Shaping a nanobody against a Streptomyces DUF3846 protein

The target is a DUF3846 domain-containing protein from Streptomyces, possibly just one domain of it. The site is largely hydrophobic, formed by helices with neighboring strand and loop residues.

Target sequence: MPATNLALVIRPDASFDVIDWPEEMRSTLYTLYTALRCDHVDVVDVSPELSMWLDGSGITIGVPIDVPATKLYAVANGRAHQFYYGTVVITGGVDRHGDTIGLTREQCEMVLGMIGIEIPEIPHQHTK

Starting binder, a 112-residue nanobody: EVQLVESGGGLVQAGGSLRLSCVASGIEWNFRTTAWYRQPPGNERDWVATIYENWMFYADSVKGRFTVSRDNAKNTLYLQMNSLEPEDTATYYCWDAVFGIWGQGTLVTVSS

Modelled complex:
């Protein structure tokens, strides 16, 4: 089984970094706090295989929309119910113990590819 | 010109199963990134499922009941629909992200 030892940092300017996702549960929060530059995190379940972590403060004033992160959610769910703001960290899902796992290298590549997928405009009202 | 053609729709009783197919007419095509949508009578077209490489994503309303897959040897995308409910009654469409086009749809009617 390929190692799930990576996470993907995605920023509003579309830059990204692949970072190590630590095996030890204690280290995962420090990894998130460092990557997100925050002291409290929220998690969004993008899919059973993907979690998205973001600053838990809820402050969006003056924070740019993370279009790539919003697009990732929309691809996995058919649409986005809200915008996501600022830097996000993408990890895998949870293991059988409920602990967050990282991504394989292949999964990081797949996530980056998802950001480029076209989602159709739903014909609504004006196409009738 | 390339067209997506859905087939396999029909009338089925609640609890039954159907398998829908989508093919690209006039060319060989693999469905690397393709979605199924459905339009219930009188309603908007809603997302059902997406296949992206070897990942599959599903709307909450169909998780555990529907499975999307493809058979590259047959150039066909499938939607297996099990445990059908009357609320699944809709015209089902495939949409291919590379071509940016819709199929013409196939009607599924689930009777109670």
């Amino acid at each position: 089984m390929p190692a799930t030892n990576l996470a993907l940092v995605i920023r509003p300017d579309a830059s990204f970094d692949v970072i190590d996702w630590p095996e030890e549960m204690r280290s995962t929060l420090y990894t998130l706090y460092t990557a997100l530059r925050c002291d409290h995190v929220d998690v969004v379940d993008v899919s059973p295989e993907l979690s998205m972590w973001l600053d838990g403060s809820g402050i969006t004033i003056g924070v740019p929309i993370d279009v790539p992160a919003t697009k990732l959610y929309a691809v996995a769910n058919g649409r986005a119910h809200q915008f996501y703001y600022g830097t996000v960290v993408i990890t895998g899902g949870v293991d059988r113990h409920g602990d967050t796992i990282g991504l394989t290298r292949e999964q990081c590549e797949m996530v980056l590819g998802m950001i480029g997928i076209e989602i159709p405009e739903i014909p609504h009202q004006h196409t009738k | 010109e390339v067209q997506l053609v859905e087939s396999g729709g029909g009338l089925v009783q609640a609890g039954g199963s159907l398998r829908l197919s989508c093919v690209a007419s006039g060319i060989e095509w693999n469905f690397r990134t393709t979605a199924w949508y459905r339009q219930p009578p009188g309603n908007e077209r809603d997302w059902v499922a997406t296949i992206y490489e070897n990942w599959m994503f599903y709307a909450d309303s169909v998780k555990g009941r529907f499975t999307v897959s493809r058979d590259n040897a047959k150039n066909t995308l499938y939607l297996q629909m099990n445990s059908l409910e009357p609320e699944d009654t809709a015209t089902y469409y495939c949409w291919d992200a590379v071509f940016g086009i819709w199929g013409q749809g196939t009607l599924v009617t689930v009777s109670s």

Numbering runs sequentially along each chain and follows no antibody scheme. All structures here are modeled, so read every effect on binding as a prediction, not a measurement.

At the outset, the binder's second recognition loop, CDR2, lies over target Met110 and Met114. Binder Trp47, in the framework, covers target Ala76 to Gly78, while binder Tyr37, Trp95 and Trp102 meet the target's tail around Pro120. Each candidate changes the binder and is compared with the template, the best design so far.

Q: What happens with W55M and F57W, both in CDR2?

A: The candidate ranks far worse. In the template, binder Trp55 lies against target Leu50, Gln107, Met110, Val111 and Met114, and binder Phe57 against target Ser47, Ala76 and Met114. Afterward the binder cannot be placed reliably. Removing one ring system while enlarging the other probably spoils the fit, though either change could be responsible.

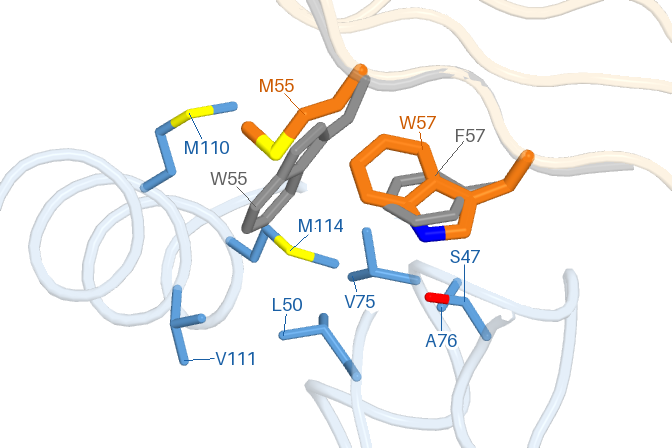
W55M and F57W are laid onto the template's pose near target Leu50, Ala76 and Met114, with old side chains gray, new ones orange and target residues blue. Each close-up shows one of several predicted models, with close polar atoms joined by dashes; the text counts only contacts that most of the models share.

Q: How about F57V in CDR2 with W95S in CDR3?

A: These changes are expected to hurt greatly. Binder Phe57 meets target Ala76 and Met114, while binder Trp95 rests along target Glu118, Ile119 and Pro120. Valine and serine offer much less surface to bury, which may be why no dependable binding arrangement emerges.

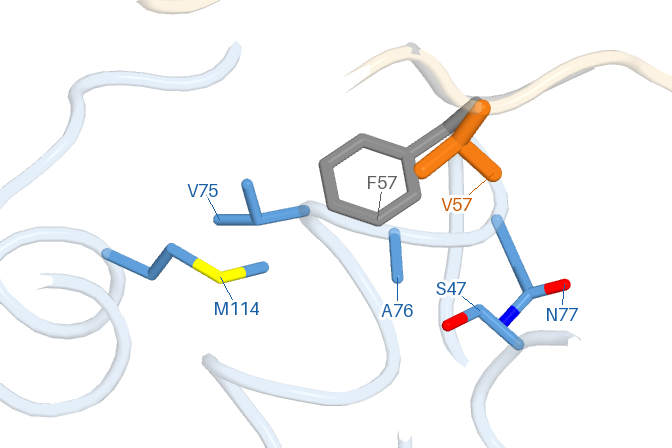
F57V is overlaid on the template's pose beside target Ser47, Ala76 and Met114.

Q: What do T33I in CDR1 and W95T in CDR3 do?

A: The pair is computed to be strongly unfavorable. Binder Thr33 touches target Ile117, next to the stretch that binder Trp95 covers. Isoleucine might seem a good partner for isoleucine, but the candidate's position is unresolved. Losing the large ring may outweigh any gain, or the added bulk may itself interfere.

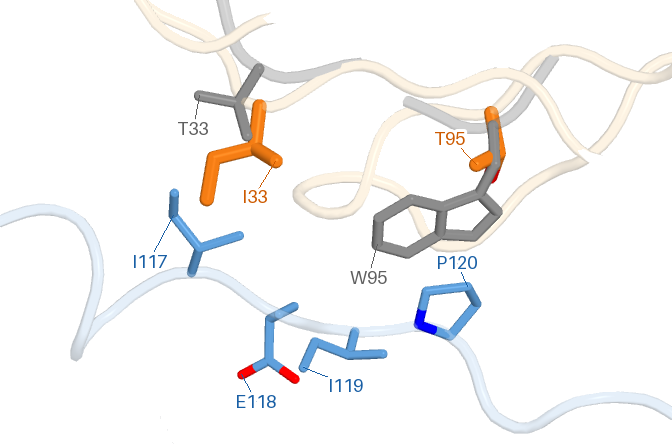
T33I and W95T appear on the template's pose with target Ile117 through Pro120.

Q: Where do N54S and W55Q, neighbors in CDR2, take the design?

A: It ranks much worse. Binder Asn54 only grazes target Met110, whereas binder Trp55 spans the patch around target Leu50 and Val111. No trustworthy placement remains. Polar glutamine is the likelier cause, since it would cover that greasy surface poorly.

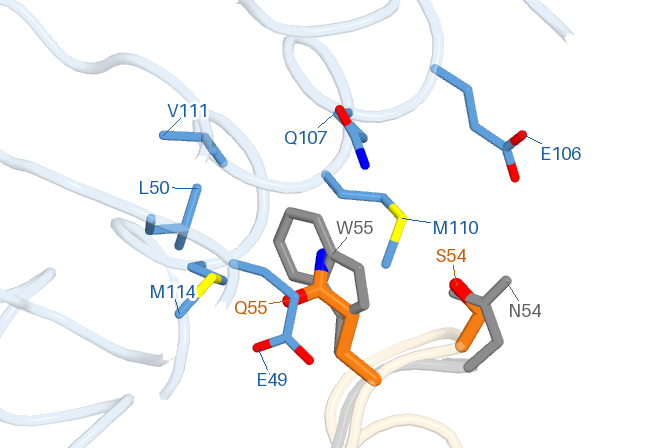
N54S and W55Q are set on the template's pose near target Leu50, Gln107 and Met110.

Q: And Y52W in CDR2 with A97K in CDR3?

A: This combination is expected to hurt badly. Binder Tyr52 hydrogen-bonds to the backbone of target Met110 and also touches target Met114 and Ile117, while binder Ala97 skims target Ile117 and Glu118. Tryptophan removes the hydroxyl and adds bulk, and lysine adds a long, charged chain. Either could explain why the model finds no settled position.

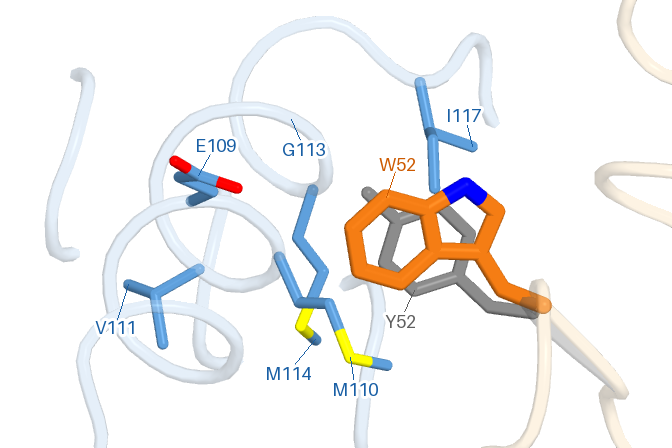
Y52W is superimposed on the template's pose among target Met110, Met114 and Ile117.

Q: What follows from N54H and W55F in CDR2?

A: The result is computed to be highly unfavorable, so the starting design remains the template. Histidine replaces a residue that merely brushes target Met110. Phenylalanine keeps binder position 55 aromatic, yet the placement becomes uncertain. Perhaps one ring cannot span target Leu50 to Met114 as tryptophan does, although histidine may share the blame.

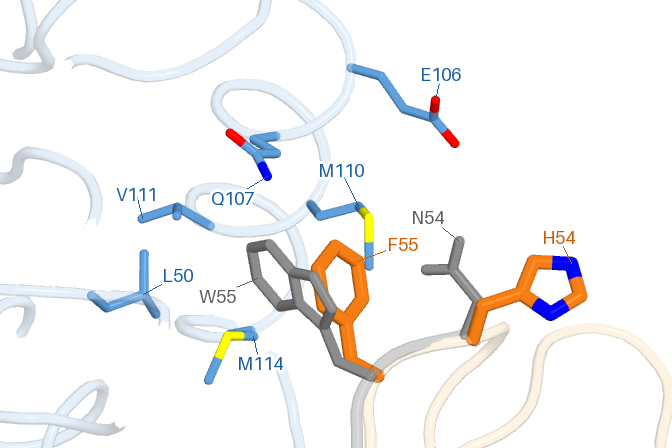
N54H and W55F are shown on the template's pose by target Leu50, Met110 and Val111.

Q: How does a candidate with F31K in CDR1 and A97W in CDR3 fare?

A: It ranks better and becomes the template. Binder position 31 has no steady target contact before or after. Where Ala97 skimmed target Ile117 and Glu118, Trp97 now leans on target Lys71, Ala74 and Val75. A broad ring suits those small nonpolar side chains and lysine's hydrocarbon stem, so it plausibly drives the gain, though it is not tested alone.

The whole binder also shifts. Its Thr33 leaves target Ile117 for Val75 and hydrogen-bonds to the backbone of target Met114. Its Tyr37 gives up target Pro120 and Ile122 for a hydrogen bond to the backbone of target Gly78.

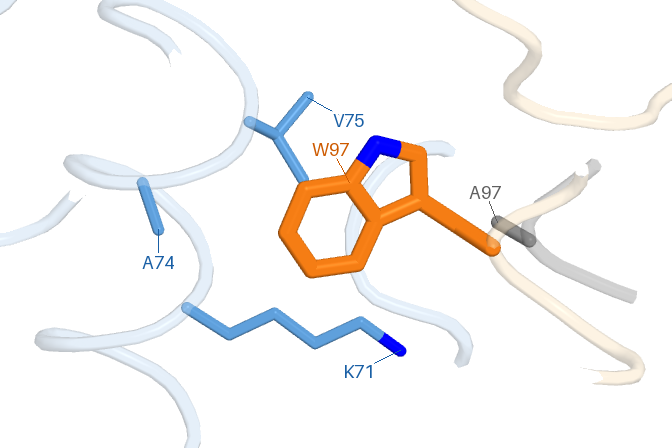
A97W is shown with target Lys71, Ala74 and Val75, with the earlier binder laid onto the candidate's pose.

Q: What is the effect of Y52F in CDR2 with W97I in CDR3?

A: The candidate ranks far worse. In the shifted template, binder Tyr52 sits against target Met110, Gly113 and Met114, and binder Trp97 against the helix carrying target Val75. The changes remove a hydroxyl and a broad ring, leaving no credible placement. Isoleucine may be too short to cover that helix.

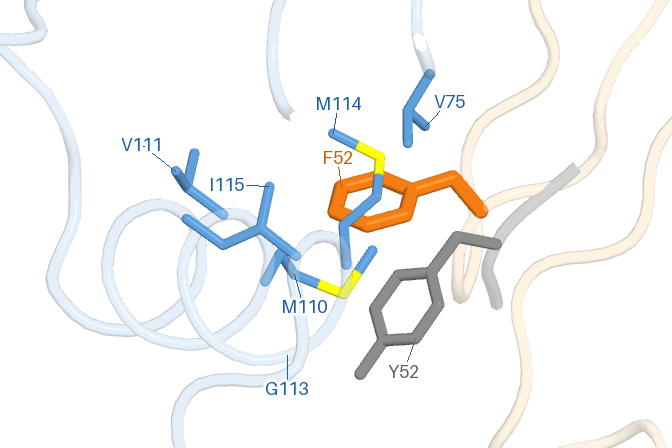
Y52F is laid onto the template's pose near target Met110, Gly113 and Met114.

Q: What comes of E53R and N54T in CDR2?

A: They are expected to help, and both enter the template. Binder Arg53 contacts target Met110 as glutamate did, and Thr54 grazes it as asparagine did. Elsewhere, binder Tyr37 now also nestles against target Gly78. Arginine's long stem can lie along methionine, and the charge reversal may suit a target that is acidic overall, but such similar contacts do not settle the cause.

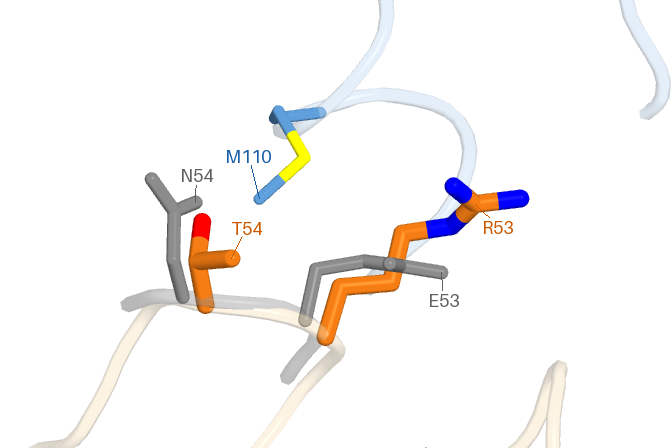
E53R and N54T are shown beside target Met110.

Q: How do Y52T and R53I, also in CDR2, compare?

A: They are computed to be very unfavorable. Both template residues touch target Met110, with binder Tyr52 extending to target Gly113 and Met114. The candidate has no well-defined position, perhaps because shorter, branched side chains cannot reach across this helix, even when one is hydrophobic.

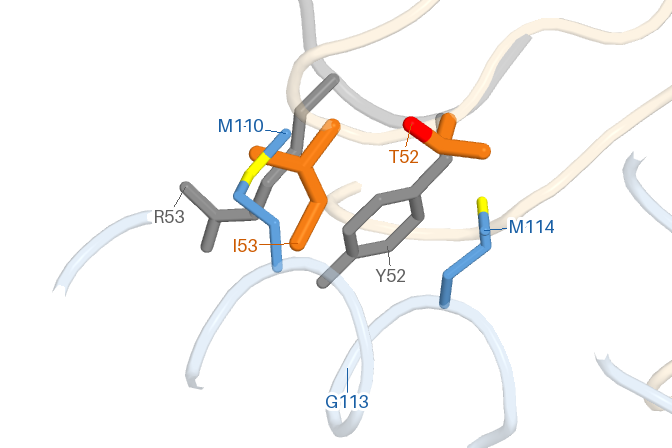
Y52T and R53I are overlaid on the template's pose with target Met110, Gly113 and Met114.

Q: Suppose CDR2 takes T50G and F57Y?

A: That ranks far worse. In the template, binder Thr50 touches target Val75 and hydrogen-bonds to its backbone. The candidate sits differently, with Gly50 only brushing target Met110. Binder Tyr57 now contacts Val75, bonds to its backbone and keeps target Met114, but loses target Ser47 and Ala76. A replacement hydrogen bond apparently does not make up for the arrangement lost.

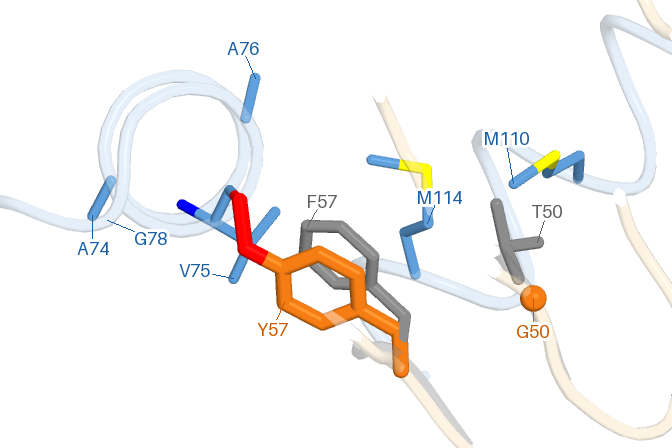
T50G and F57Y appear near target Val75, Met110 and Met114, with the earlier binder laid onto the candidate's pose.

Q: What about T50Y with Y52F in the same loop?

A: The pair is expected to hurt severely, and the binder's location becomes unclear. Tyrosine may crowd the spot where small binder Thr50 bonds to target Val75. Phenylalanine also removes the Tyr52 hydroxyl near target Met110, so crowding need not be the whole story.

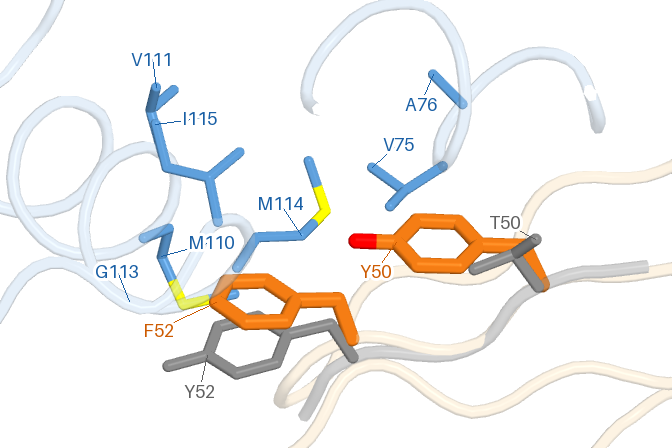
T50Y and Y52F are placed on the template's pose by target Val75, Met110 and Met114.

Q: How does the design respond to Y52P in CDR2 and W97Y in CDR3?

A: It ranks much worse, with no reliable placement. Proline removes the aromatic ring lying on target Met110, Gly113 and Met114, and may distort the loop. Tyrosine offers less surface than binder Trp97, which in this template touches target Ala74 and Val75. Whether tyrosine alone would serve is unknown.

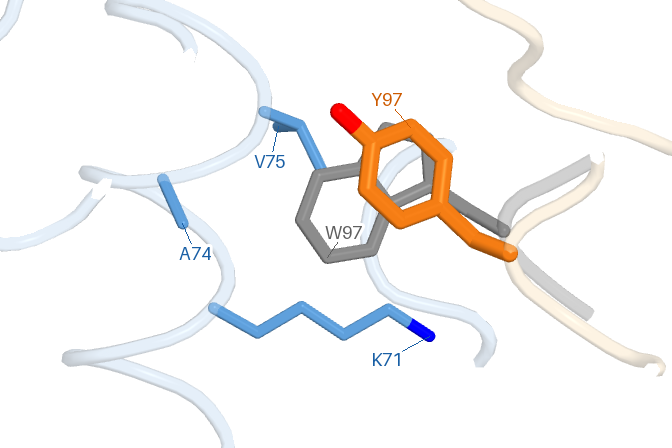
W97Y is superimposed on the template's pose beside target Lys71, Ala74 and Val75.

Q: What do T54F and F57L in CDR2 bring?

A: Their computed effect is strongly unfavorable. A ring appears at binder position 54, which scarcely reaches target Met110, and disappears from position 57, which meets target Ser47, Ala76 and Met114. No clear arrangement survives. Leucine may lack the necessary flat shape, or the new phenylalanine may get in the way.

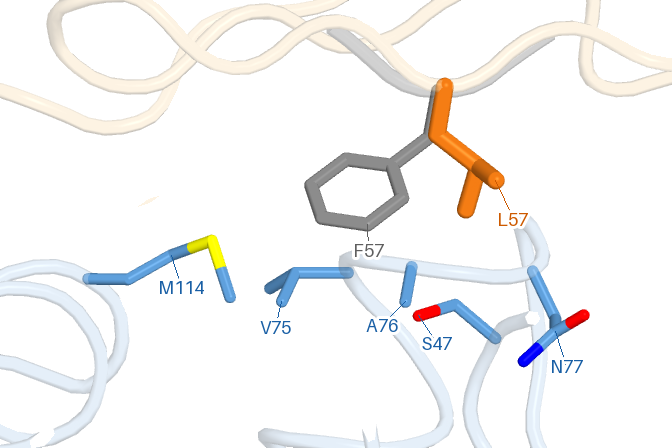
F57L is drawn on the template's pose with target Ser47, Ala76 and Met114.

Q: What happens with V98N and G100E in CDR3?

A: These changes are computed to be favorable, and both join the template. Neither binder position touches the target steadily before or after, so contacts do not explain the gain. Polar side chains may suit an exposed loop, or replacing glycine may steady the backbone near binder Trp97.

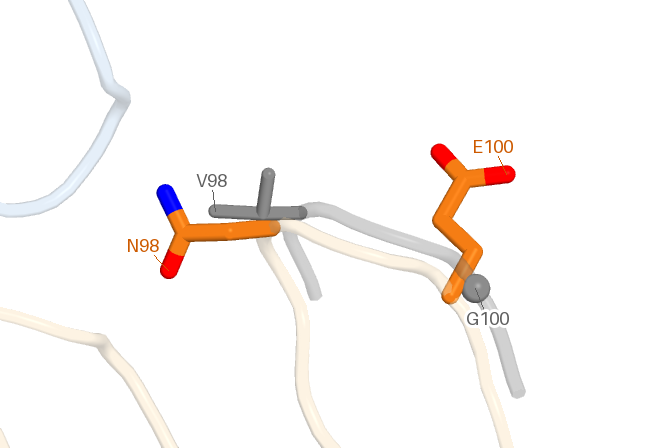
V98N and G100E are shown, with no target residue close enough to be drawn.

Q: And T33R in CDR1 with F57E in CDR2?

A: The candidate ranks far worse. Binder Thr33 fits against target Val75 while bonding to the backbone of target Met114, and arginine is probably too large there. Glutamate puts a charge where binder Phe57 covered nonpolar target Ala76 and Met114. Either mismatch could account for the lack of a convincing placement.

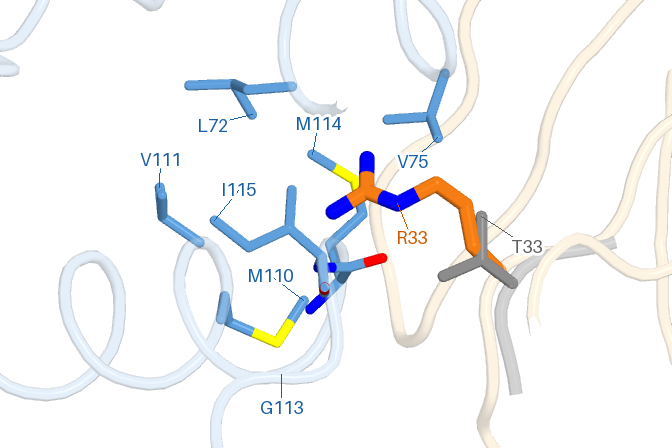
T33R is laid onto the template's pose near target Leu72, Val75 and Met114.

Q: How do R53W and W55T in CDR2 fare?

A: They are expected to hurt greatly, and the template stays. Binder Arg53 touched target Met110, but Trp53 finds no steady contact. Binder Thr55 only skims target Met110 and Met114, losing Leu50, Gln107 and Val111. A tryptophan two positions away apparently cannot replace the one facing the patch.

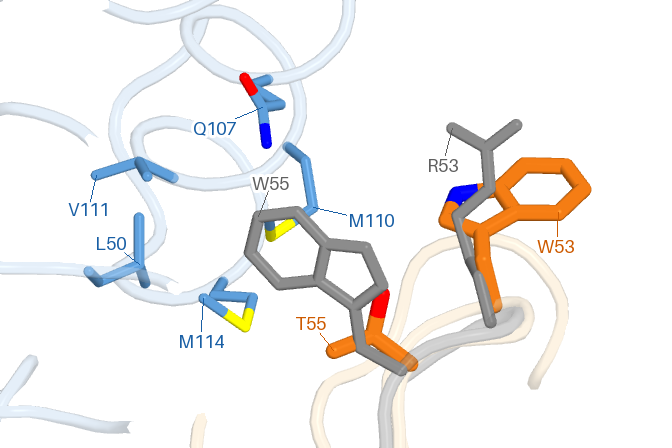
R53W and W55T are shown with target Leu50, Gln107, Met110, Val111 and Met114.

The best design overall carries F31K, E53R, N54T, A97W, V98N and G100E. It ranks far better than the start, and its interface is predicted with confidence.

Final sequence: EVQLVESGGGLVQAGGSLRLSCVASGIEWNKRTTAWYRQPPGNERDWVATIYRTWMFYADSVKGRFTVSRDNAKNTLYLQMNSLEPEDTATYYCWDWNFEIWGQGTLVTVSS

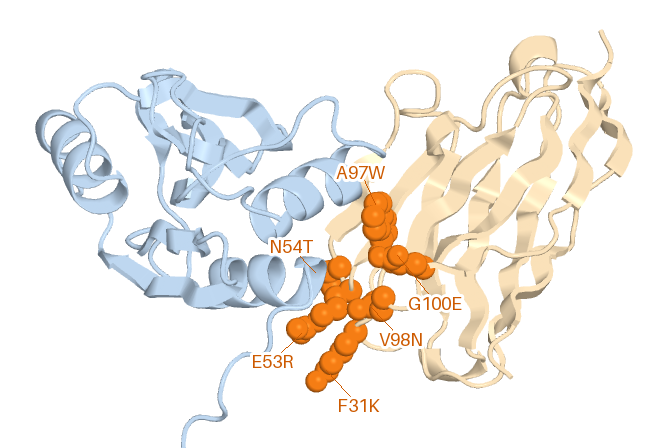
The final complex shows the target in pale blue and the binder in pale orange, with side chains that differ from the start as orange spheres.

So what does this target want from a binder? Every change comes paired with another, so preferences at single positions remain inferences. The predictions favor an aromatic CDR2 around target Met110 and Met114: binder Tyr52 along the helix, broad Trp55 reaching target Leu50 and Val111, and Phe57 bridging to target Ser47 and Ala76. They also favor large rings on the other helix, with binder Trp97 on target Ala74 and Val75, and binder Trp47 over target Ala76 to Gly78.

Around these rings, the favored design makes hydrogen bonds to the target's backbone, from small binder Thr33 and Thr50 to Met114 and Val75 respectively, and from binder Tyr37 to Gly78. It places polar or charged residues at the margins, with Arg53 and Thr54 beside target Met110, and Lys31, Asn98 and Glu100 out of steady contact.

The predictions argue against shrinking the contact rings, placing charge on the hydrophobic patch, or resizing binder Thr33 and Thr50. Even swaps between aromatics at binder positions 52, 55, 57 and 97 occur only in candidates that rank far worse, which suggests that the shape of each ring matters as well as its hydrophobicity.